Side-chain swaps in a minibinder against an NlpC/P60 domain protein

The target was an NlpC/P60 domain-containing protein from Enterobacterales.

Target sequence: MTKDEFIRRAVGLPWVDRACNWRAMDCWGVVVMYFRYVYGEELPCVEGYSTGERTIIDGFQGQIQNGKWREVTTPSGDCIAFMLFKNGIASHVGVVVDEQYVLHAAGDAQTEGQVRCDRLDLFRRFHRGEMRFYRYEGCRCW

Starting binder sequence: DILNKFTKEQKEEIKKIIEKYGLEGYVPPSLILGFLYKGKLYSRNKNIKPSPEAIEEIEKFLDKVVKELQ

Structure prediction before any mutation:
């Protein structure tokens, strides 16, 4: 699936906690679906996430610590995820598209969230917290 | 919500652009700003197909906001 085809299909889907399908996606669900359909890469499971025992943020941080993702200074190329920090606390994840956009689902149980495609330059500046970028090491298998 | 980060003047400016192109009734401004990709607006609401001119004006507005935020 091309990036354009994925974005056209995914943007506007509702945010649903732990959702990862073409009806709904949470923040991690967007990352999983994008890697699966655009890159053909099945990302590792986050242990306990599907049962509610672990937050997606804790799980993603664990994958980074285990070397599944490498931090990069410049979010260029493919297979780039971001993590958003708010007051030093990791709070959100998504995908970087073409070094120009972020594709992510923002929401919670109280509000209607949706899959969004925000300009990276605007998103970075509006989120005064720190963004960090990570390349998935599994994508090295070209 | 990204609109909460805009100044009052910026909120009024984007609101006027949305009204100018008749987009007000279909997509809230915050959703329009979050659906732009490669000069196109992507939304599951298929009744909303902004003209190239509308997209260009929205993109210019965003460029200005980015410059003001440093």
């Amino acid at each position: 699936m091309t990036k354009d085809e994925f974005i056209r299909r995914a943007v506007g889907l509702p945010w649903v906690d732990r959702a990862c399908n073409w009806r709904a996606m949470d923040c991690w669900g967007v990352v999983v679906m994008y890697f699966r359909y655009v890159y053909g890469e099945e990302l590792p499971c986050v242990e306990g996430y599907s049962t509610g025992e672990r937050t997606i943020i804790d799980g993603f941080q664990g994958q980074i610590q285990n070397g599944k993702w490498r931090e990069v200074t410049t979010p260029s190329g493919d297979c780039i995820a971001f993590m958003l920090f708010k007051n030093g606390i990791a709070s959100h994840v998504g995908v970087v598209v073409d070094e120009q956009y972020v594709l992510h689902a923002a929401g919670d149980a109280q509000t209607e969230g949706q899959v969004r495609c925000d300009r990276l330059d605007l998103f970075r500046r509006f989120h005064r917290g720190e963004m960090r970028f990570y390349r998935y090491e599994g994508c090295r298998c070209w | 919500d990204i609109l909460n980060k805009f100044t009052k003047e910026q909120k009024e400016e984007i609101k006027k652009i949305i009204e100018k192109y008749g987009l007000e009734g279909y997509v809230p401004p915050s959703l329009i700003l979050g659906f732009l990709y490669k000069g196109k607006l992507y939304s599951r609401n298929k009744n909303i197909k902004p003209s190239p001119e509308a997209i260009e004006e929205i993109e210019k507005f965003l460029d200005k906001v980015v410059k003001e935020l440093q």

All structures and outcomes here were computed, not measured, and real binding may differ.

With P28S, F35Y and E56K, the binder was predicted to hold the target far less firmly. In the starting design, the first parent, loop residue F35 lay against the target's V11 and G12, while P28 in a loop and E56 in helix 3 made no lasting contact. The swaps removed a rigid proline, added a hydroxyl to an interface ring and reversed a charge. The variant could not be placed reliably on the target, so no single swap could be blamed, and the parent was kept.

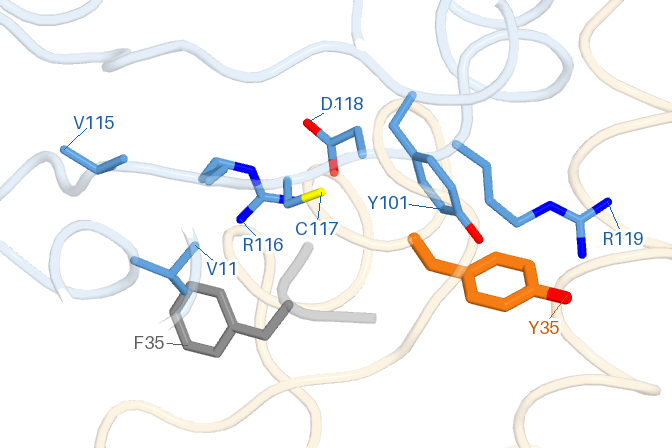
F35Y near the target's V11, V115 and C117, with the variant laid onto the parent's pose, the old side chain gray, the new one orange and target residues blue. Throughout, dashed lines are the polar contacts of just the one model drawn; the description keeps to bonds found in a majority of the models.

Swapping in D63H was expected to leave a much weaker binder. In the parent, D63 on helix 3 formed a salt bridge with R119 on a target strand. Histidine is bulkier and usually uncharged, so it probably could not replace that attraction. No dependable pose emerged, and D63 stayed.

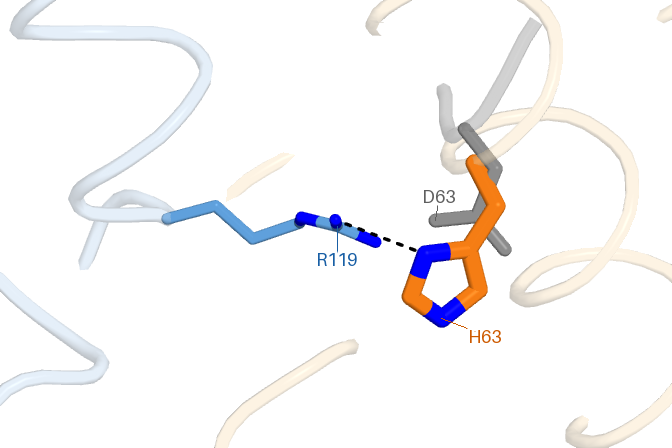
D63H beside the target's R119.

The pair F6Q and D63E was likely a large setback for predicted binding. The binder's F6, in a loop near its N-terminus, had rested against the target's F126, and glutamine offered a polar amide in place of that aromatic ring. Glutamate at 63 kept the charge that had paired with the target's R119 but lengthened the side chain. Either change could have mattered, and the variant's position on the target was uncertain. Neither was kept.

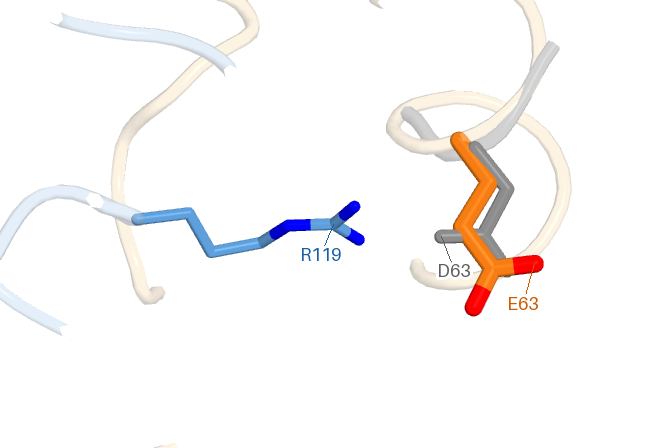
D63E and the target's R119, with the variant laid onto the parent's pose.

For the L36V variant, computed affinity roughly matched the parent's. This binder loop position only grazed the target's Y101 and C117, whether it held leucine or valine, so the smaller side chain presumably had little to lose. The neighboring Y37 gave up its hydrogen bond to the target's D98 at no evident cost. With nothing gained, the parent stood.

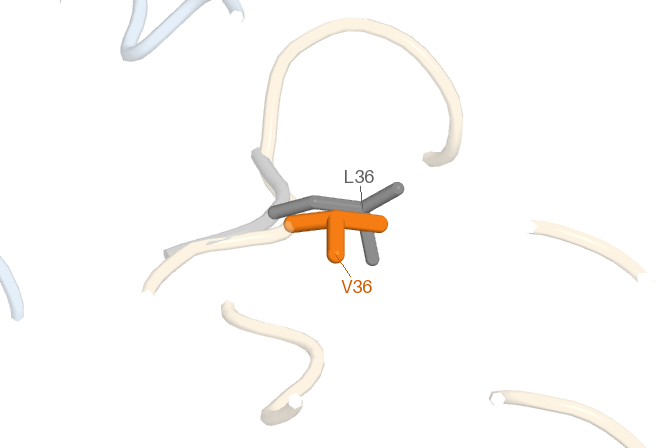
L36V, with no target residue near enough to be drawn.

G34L, L36A and V66A, when placed in the parent, shifted predicted binding unfavorably. The binder's G34, in helix 2, had made a backbone-to-backbone hydrogen bond with the target's C117, and a leucine might have crowded so close an approach. V66, in helix 3, had packed against the target's D121 and L122, which alanine would reach less well. L36 had been only at the margin. Without a trustworthy pose these explanations remained guesses, and the swaps were dropped.

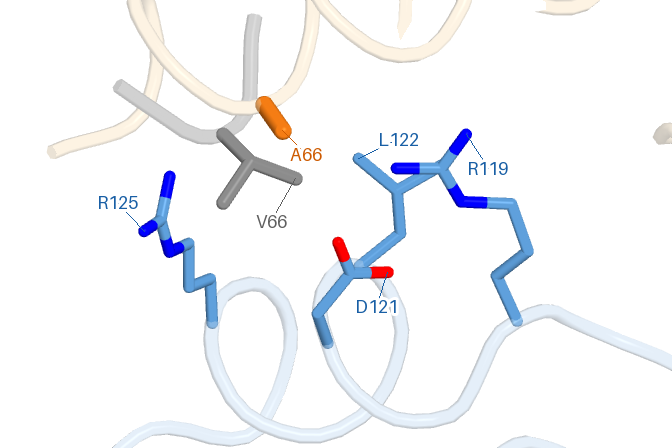
V66A with the target's R119, D121, L122 and R125.

With L31M, Y42K and E59G, the modelled binder held the target much less firmly. In the parent, L31 on helix 2 leaned on the target's Q114, loop residue Y42 lay against R8, and E59 on helix 3 formed a salt bridge with R119. Lysine would bring a positive charge near R8, while glycine would remove an acidic partner for R119 and could loosen the helix. The variant found no convincing placement, the effects could not be separated, and the parent remained.

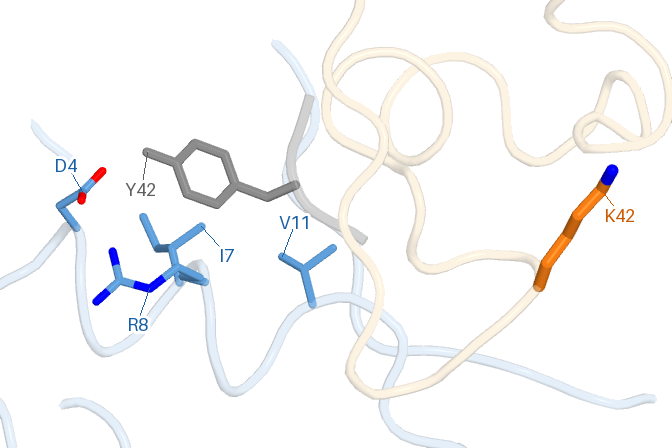
Y42K near the target's D4, I7, R8 and V11, with the variant laid onto the parent's pose.

Swapping in D63I was predicted to leave a far weaker binder. Isoleucine is hydrophobic and could not form the aspartate's salt bridge with the target's R119. As with histidine, the pose was unreliable, which again suggested a need for negative charge here. The swap was discarded.

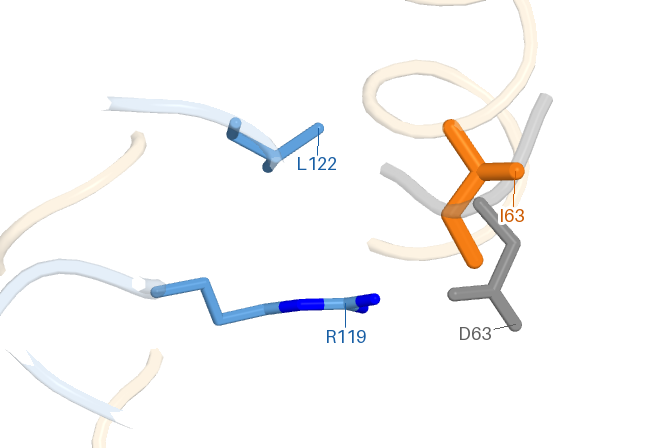
D63I beside the target's R119 and L122.

D63E on its own was likely a setback for computed binding. Although the charge survived, the parent's salt bridge to the target's R119 could not be confirmed in so uncertain a complex. The loss was milder than with histidine or isoleucine, suggesting that charge helped but that aspartate's shorter reach mattered too. It was also milder than with F6Q included, hinting that the binder's F6 contributed. D63 was retained.

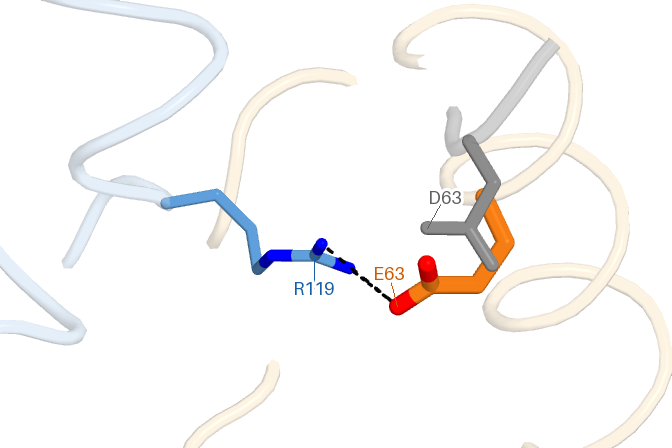
D63E beside the target's R119.

For the V27P variant, predicted affinity rose above the parent's. Neither valine nor proline at this binder loop position touched the target consistently. Elsewhere, the binder's K38 switched its salt bridge from the target's D98 to D4, and Y37 lost its contacts with V97 and D98. Proline restricts the backbone and may have steadied the loop leading into helix 2, but the contacts did not clearly explain the gain. This variant became the parent.

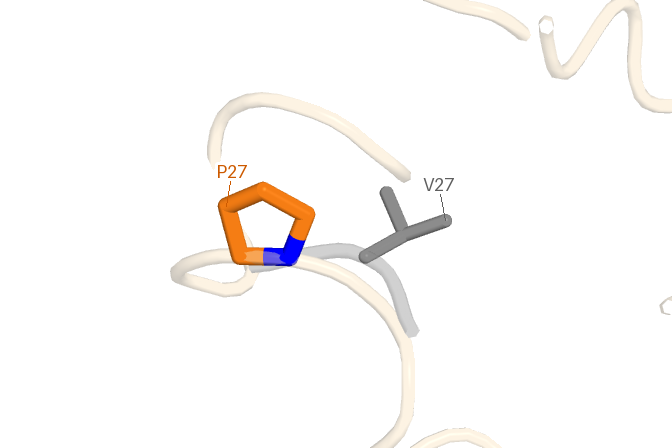
V27P, with the old binder laid onto the new pose and no target residue near enough to be drawn.

L31F, L36R and Y42M, when placed in this parent, shifted predicted binding sharply for the worse. The binder's position 31 went from brushing the target's Q114 and R116 to brushing only R116, and R36 hardly reached Y101. M42 packed on the target's I7 and R8, where tyrosine had covered R8 and V11. The whole binder moved: F35 left the target's V11 and G12, I2 left L122, and K40 came close to the like-charged R8. Lost packing and repulsion plausibly added up, though no one swap could be held responsible. None was carried forward.

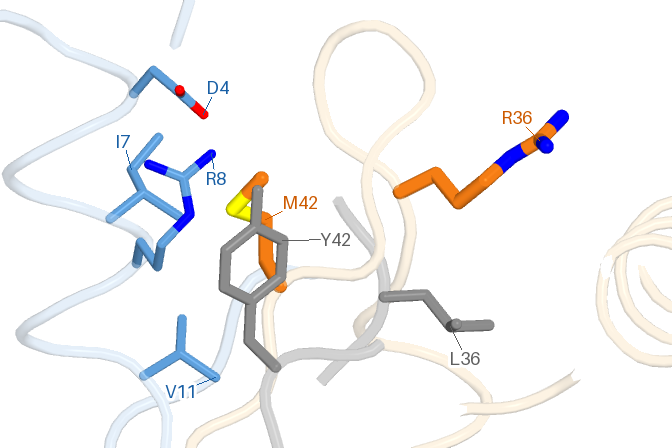
Y42M and L36R with the target's D4, I7, R8 and V11.

With P28S, I32L and F35Y, the binder was predicted to hold the target more firmly. The binder's Y35 kept the ring's packing against the target's V11 and G12 and added a hydrogen bond to Q114, as its hydroxyl would allow. Position 28, and position 32 in helix 2, stayed out of steady contact, and the binder's I2 slipped off the target's L122. The new bond was a plausible contributor, but the swaps were not tested apart. P28S and F35Y had fared badly alongside E56K and without V27P, so context evidently mattered. All three swaps entered the parent.

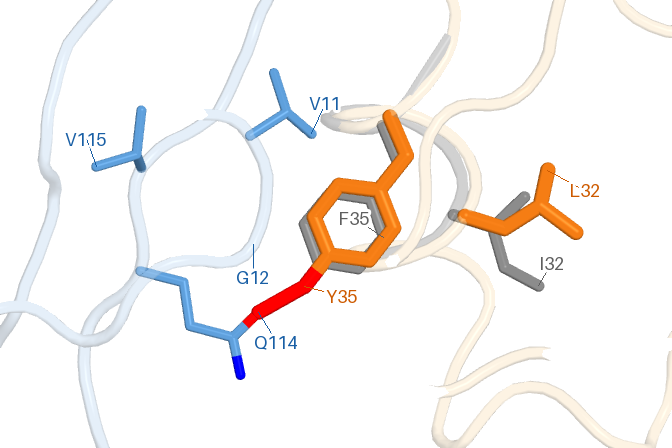
F35Y and I32L with the target's V11, G12, Q114 and V115.

Swapping in Y37Q was expected to leave a much weaker binder. In the parent, this loop tyrosine hydrogen-bonded to the target's D4 and packed against D4, I7, Y101 and C117, spanning helix and strand residues. Glutamine kept only the packing on Y101. The binder's K40 took over from K38 in pairing with D4, which apparently did not make up for the missing ring. Y37 stayed.

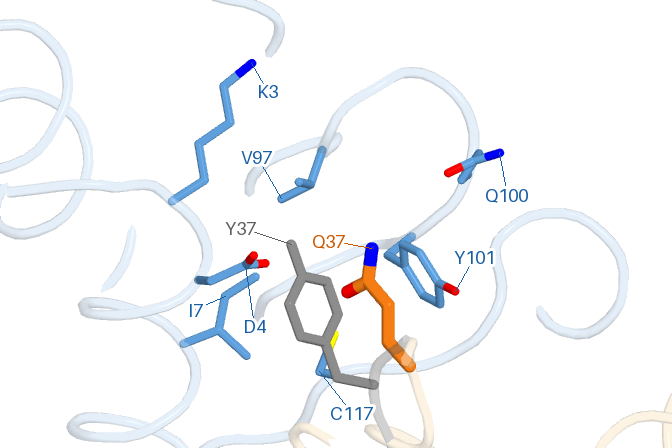
Y37Q among the target's D4, I7, Y101 and C117.

Together, K5V, L31H and L69Y were likely a setback for modelled binding. At binder loop position 5, valine lay against the target's F126 as lysine had. H31 only skimmed T111, E112, Q114 and R116, whereas leucine had packed on Q114. On helix 3, Y69 kept leucine's contact with the target's F126 but lost R125. The binder's Y35 gained packing on Q114, while I2 came away from F126. A looser fit in both regions may have explained the drop, and the parent was unchanged.

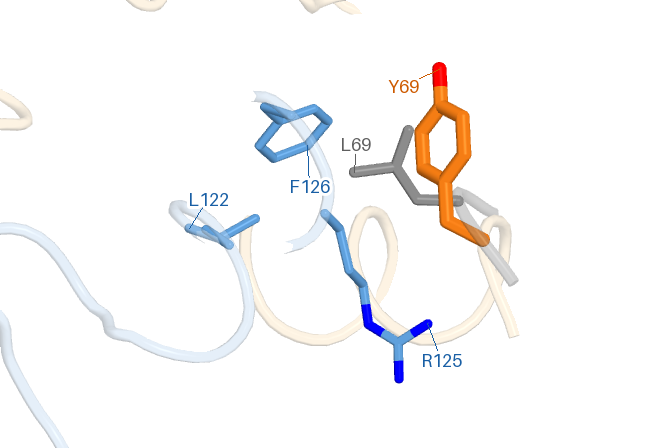
L69Y beside the target's L122, R125 and F126.

For the Y37G variant, computed affinity fell far below the parent's. Glycine scarcely touched the target's Y101 and lost the tyrosine's other contacts. The binder shifted, breaking the backbone bond from its G34 to the target's C117 and pulling Y35 away from G12 and Q114, although I2 regained L122. Taken with the glutamine result, this suggested that the large aromatic side chain anchored this part of the interface. It was kept.

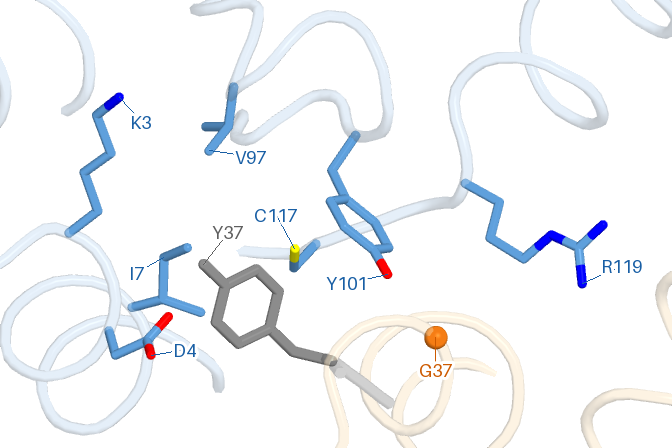
Y37G among the target's D4, I7, Y101 and C117.

K5A, S30N and L31F, when placed in the parent, moved predicted binding in an unfavorable direction. The binder's A5 still touched the target's F126, and N30 on helix 2 preserved serine's backbone hydrogen bond to R116. F31 packed on E112 as well as Q114, and Y35 gained packing on Q114. The contacts did not account for the decline, and the parent was retained.

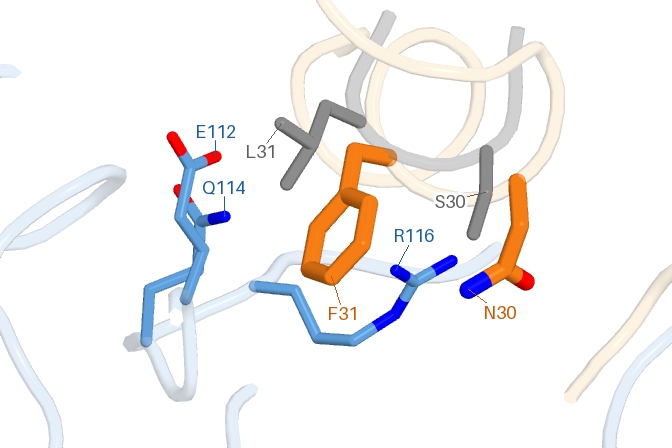
L31F and S30N with the target's E112, Q114 and R116.

With L31F and Y35S, the binder was predicted to hold the target more firmly. Where leucine had packed on the target's Q114, F31 packed on both G12 and Q114 and made a backbone hydrogen bond to Q114. S35 gave up the tyrosine's packing and hydrogen bond, only grazing V11, Q114 and C117. The binder's P27 now lay against the target's E112, while E59 lost a backbone hydrogen bond to R119 but kept its salt bridge. Both earlier variants with F31 had a ring at 35 and fared worse, so shrinking that residue may have made room, although those variants carried other swaps too. Both swaps were kept.

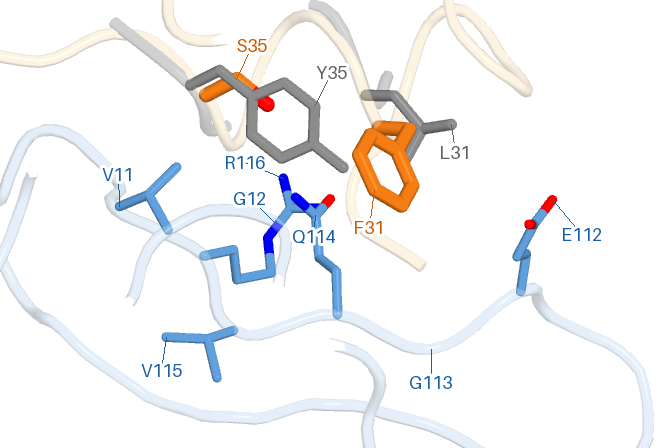
L31F and Y35S with the target's V11, G12, E112 and Q114.

That variant was the best overall, predicted to bind far better than the start and with a confidently modelled interface. It differed from the start by V27P, P28S, L31F, I32L and F35S.

Final binder sequence: DILNKFTKEQKEEIKKIIEKYGLEGYPSPSFLLGSLYKGKLYSRNKNIKPSPEAIEEIEKFLDKVVKELQ

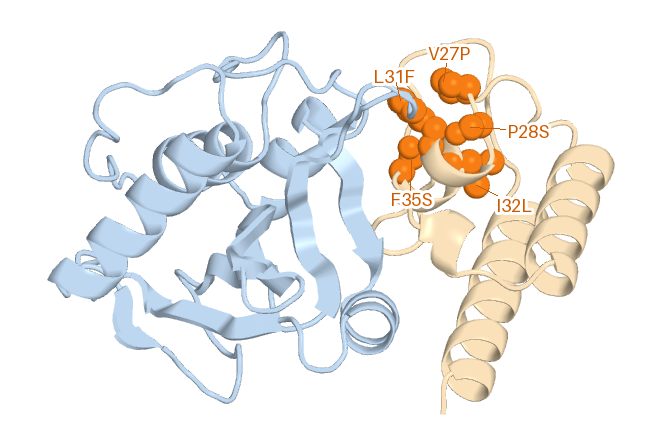
The whole final complex, with the target pale blue, the binder pale orange and the side chains that differ from the start as orange spheres.

The predictions most clearly favored tyrosine at binder position 37, against the target's D4, I7, Y101 and C117, and aspartate at 63, facing R119. They also favored proline at 27 and, less cleanly, phenylalanine at 31 paired with a small residue at 35, near the target's G12 and Q114. The best model retained G34 against the target's C117 backbone, S30 at R116, K38 at D4, Y42 on R8, R44 at the R9 backbone and E59 at R119. The binder's I2, F6, V65, V66 and L69 supplied hydrophobic cover around the target's L122, R125 and F126. None of these supporting positions was tested alone.

The predictions argued against shrinking the binder's Y37 or replacing D63, even with glutamate. More tentatively, they discouraged bulk at 34, a polar residue at 6, positive charge near the target's R8, and large rings at both 31 and 35.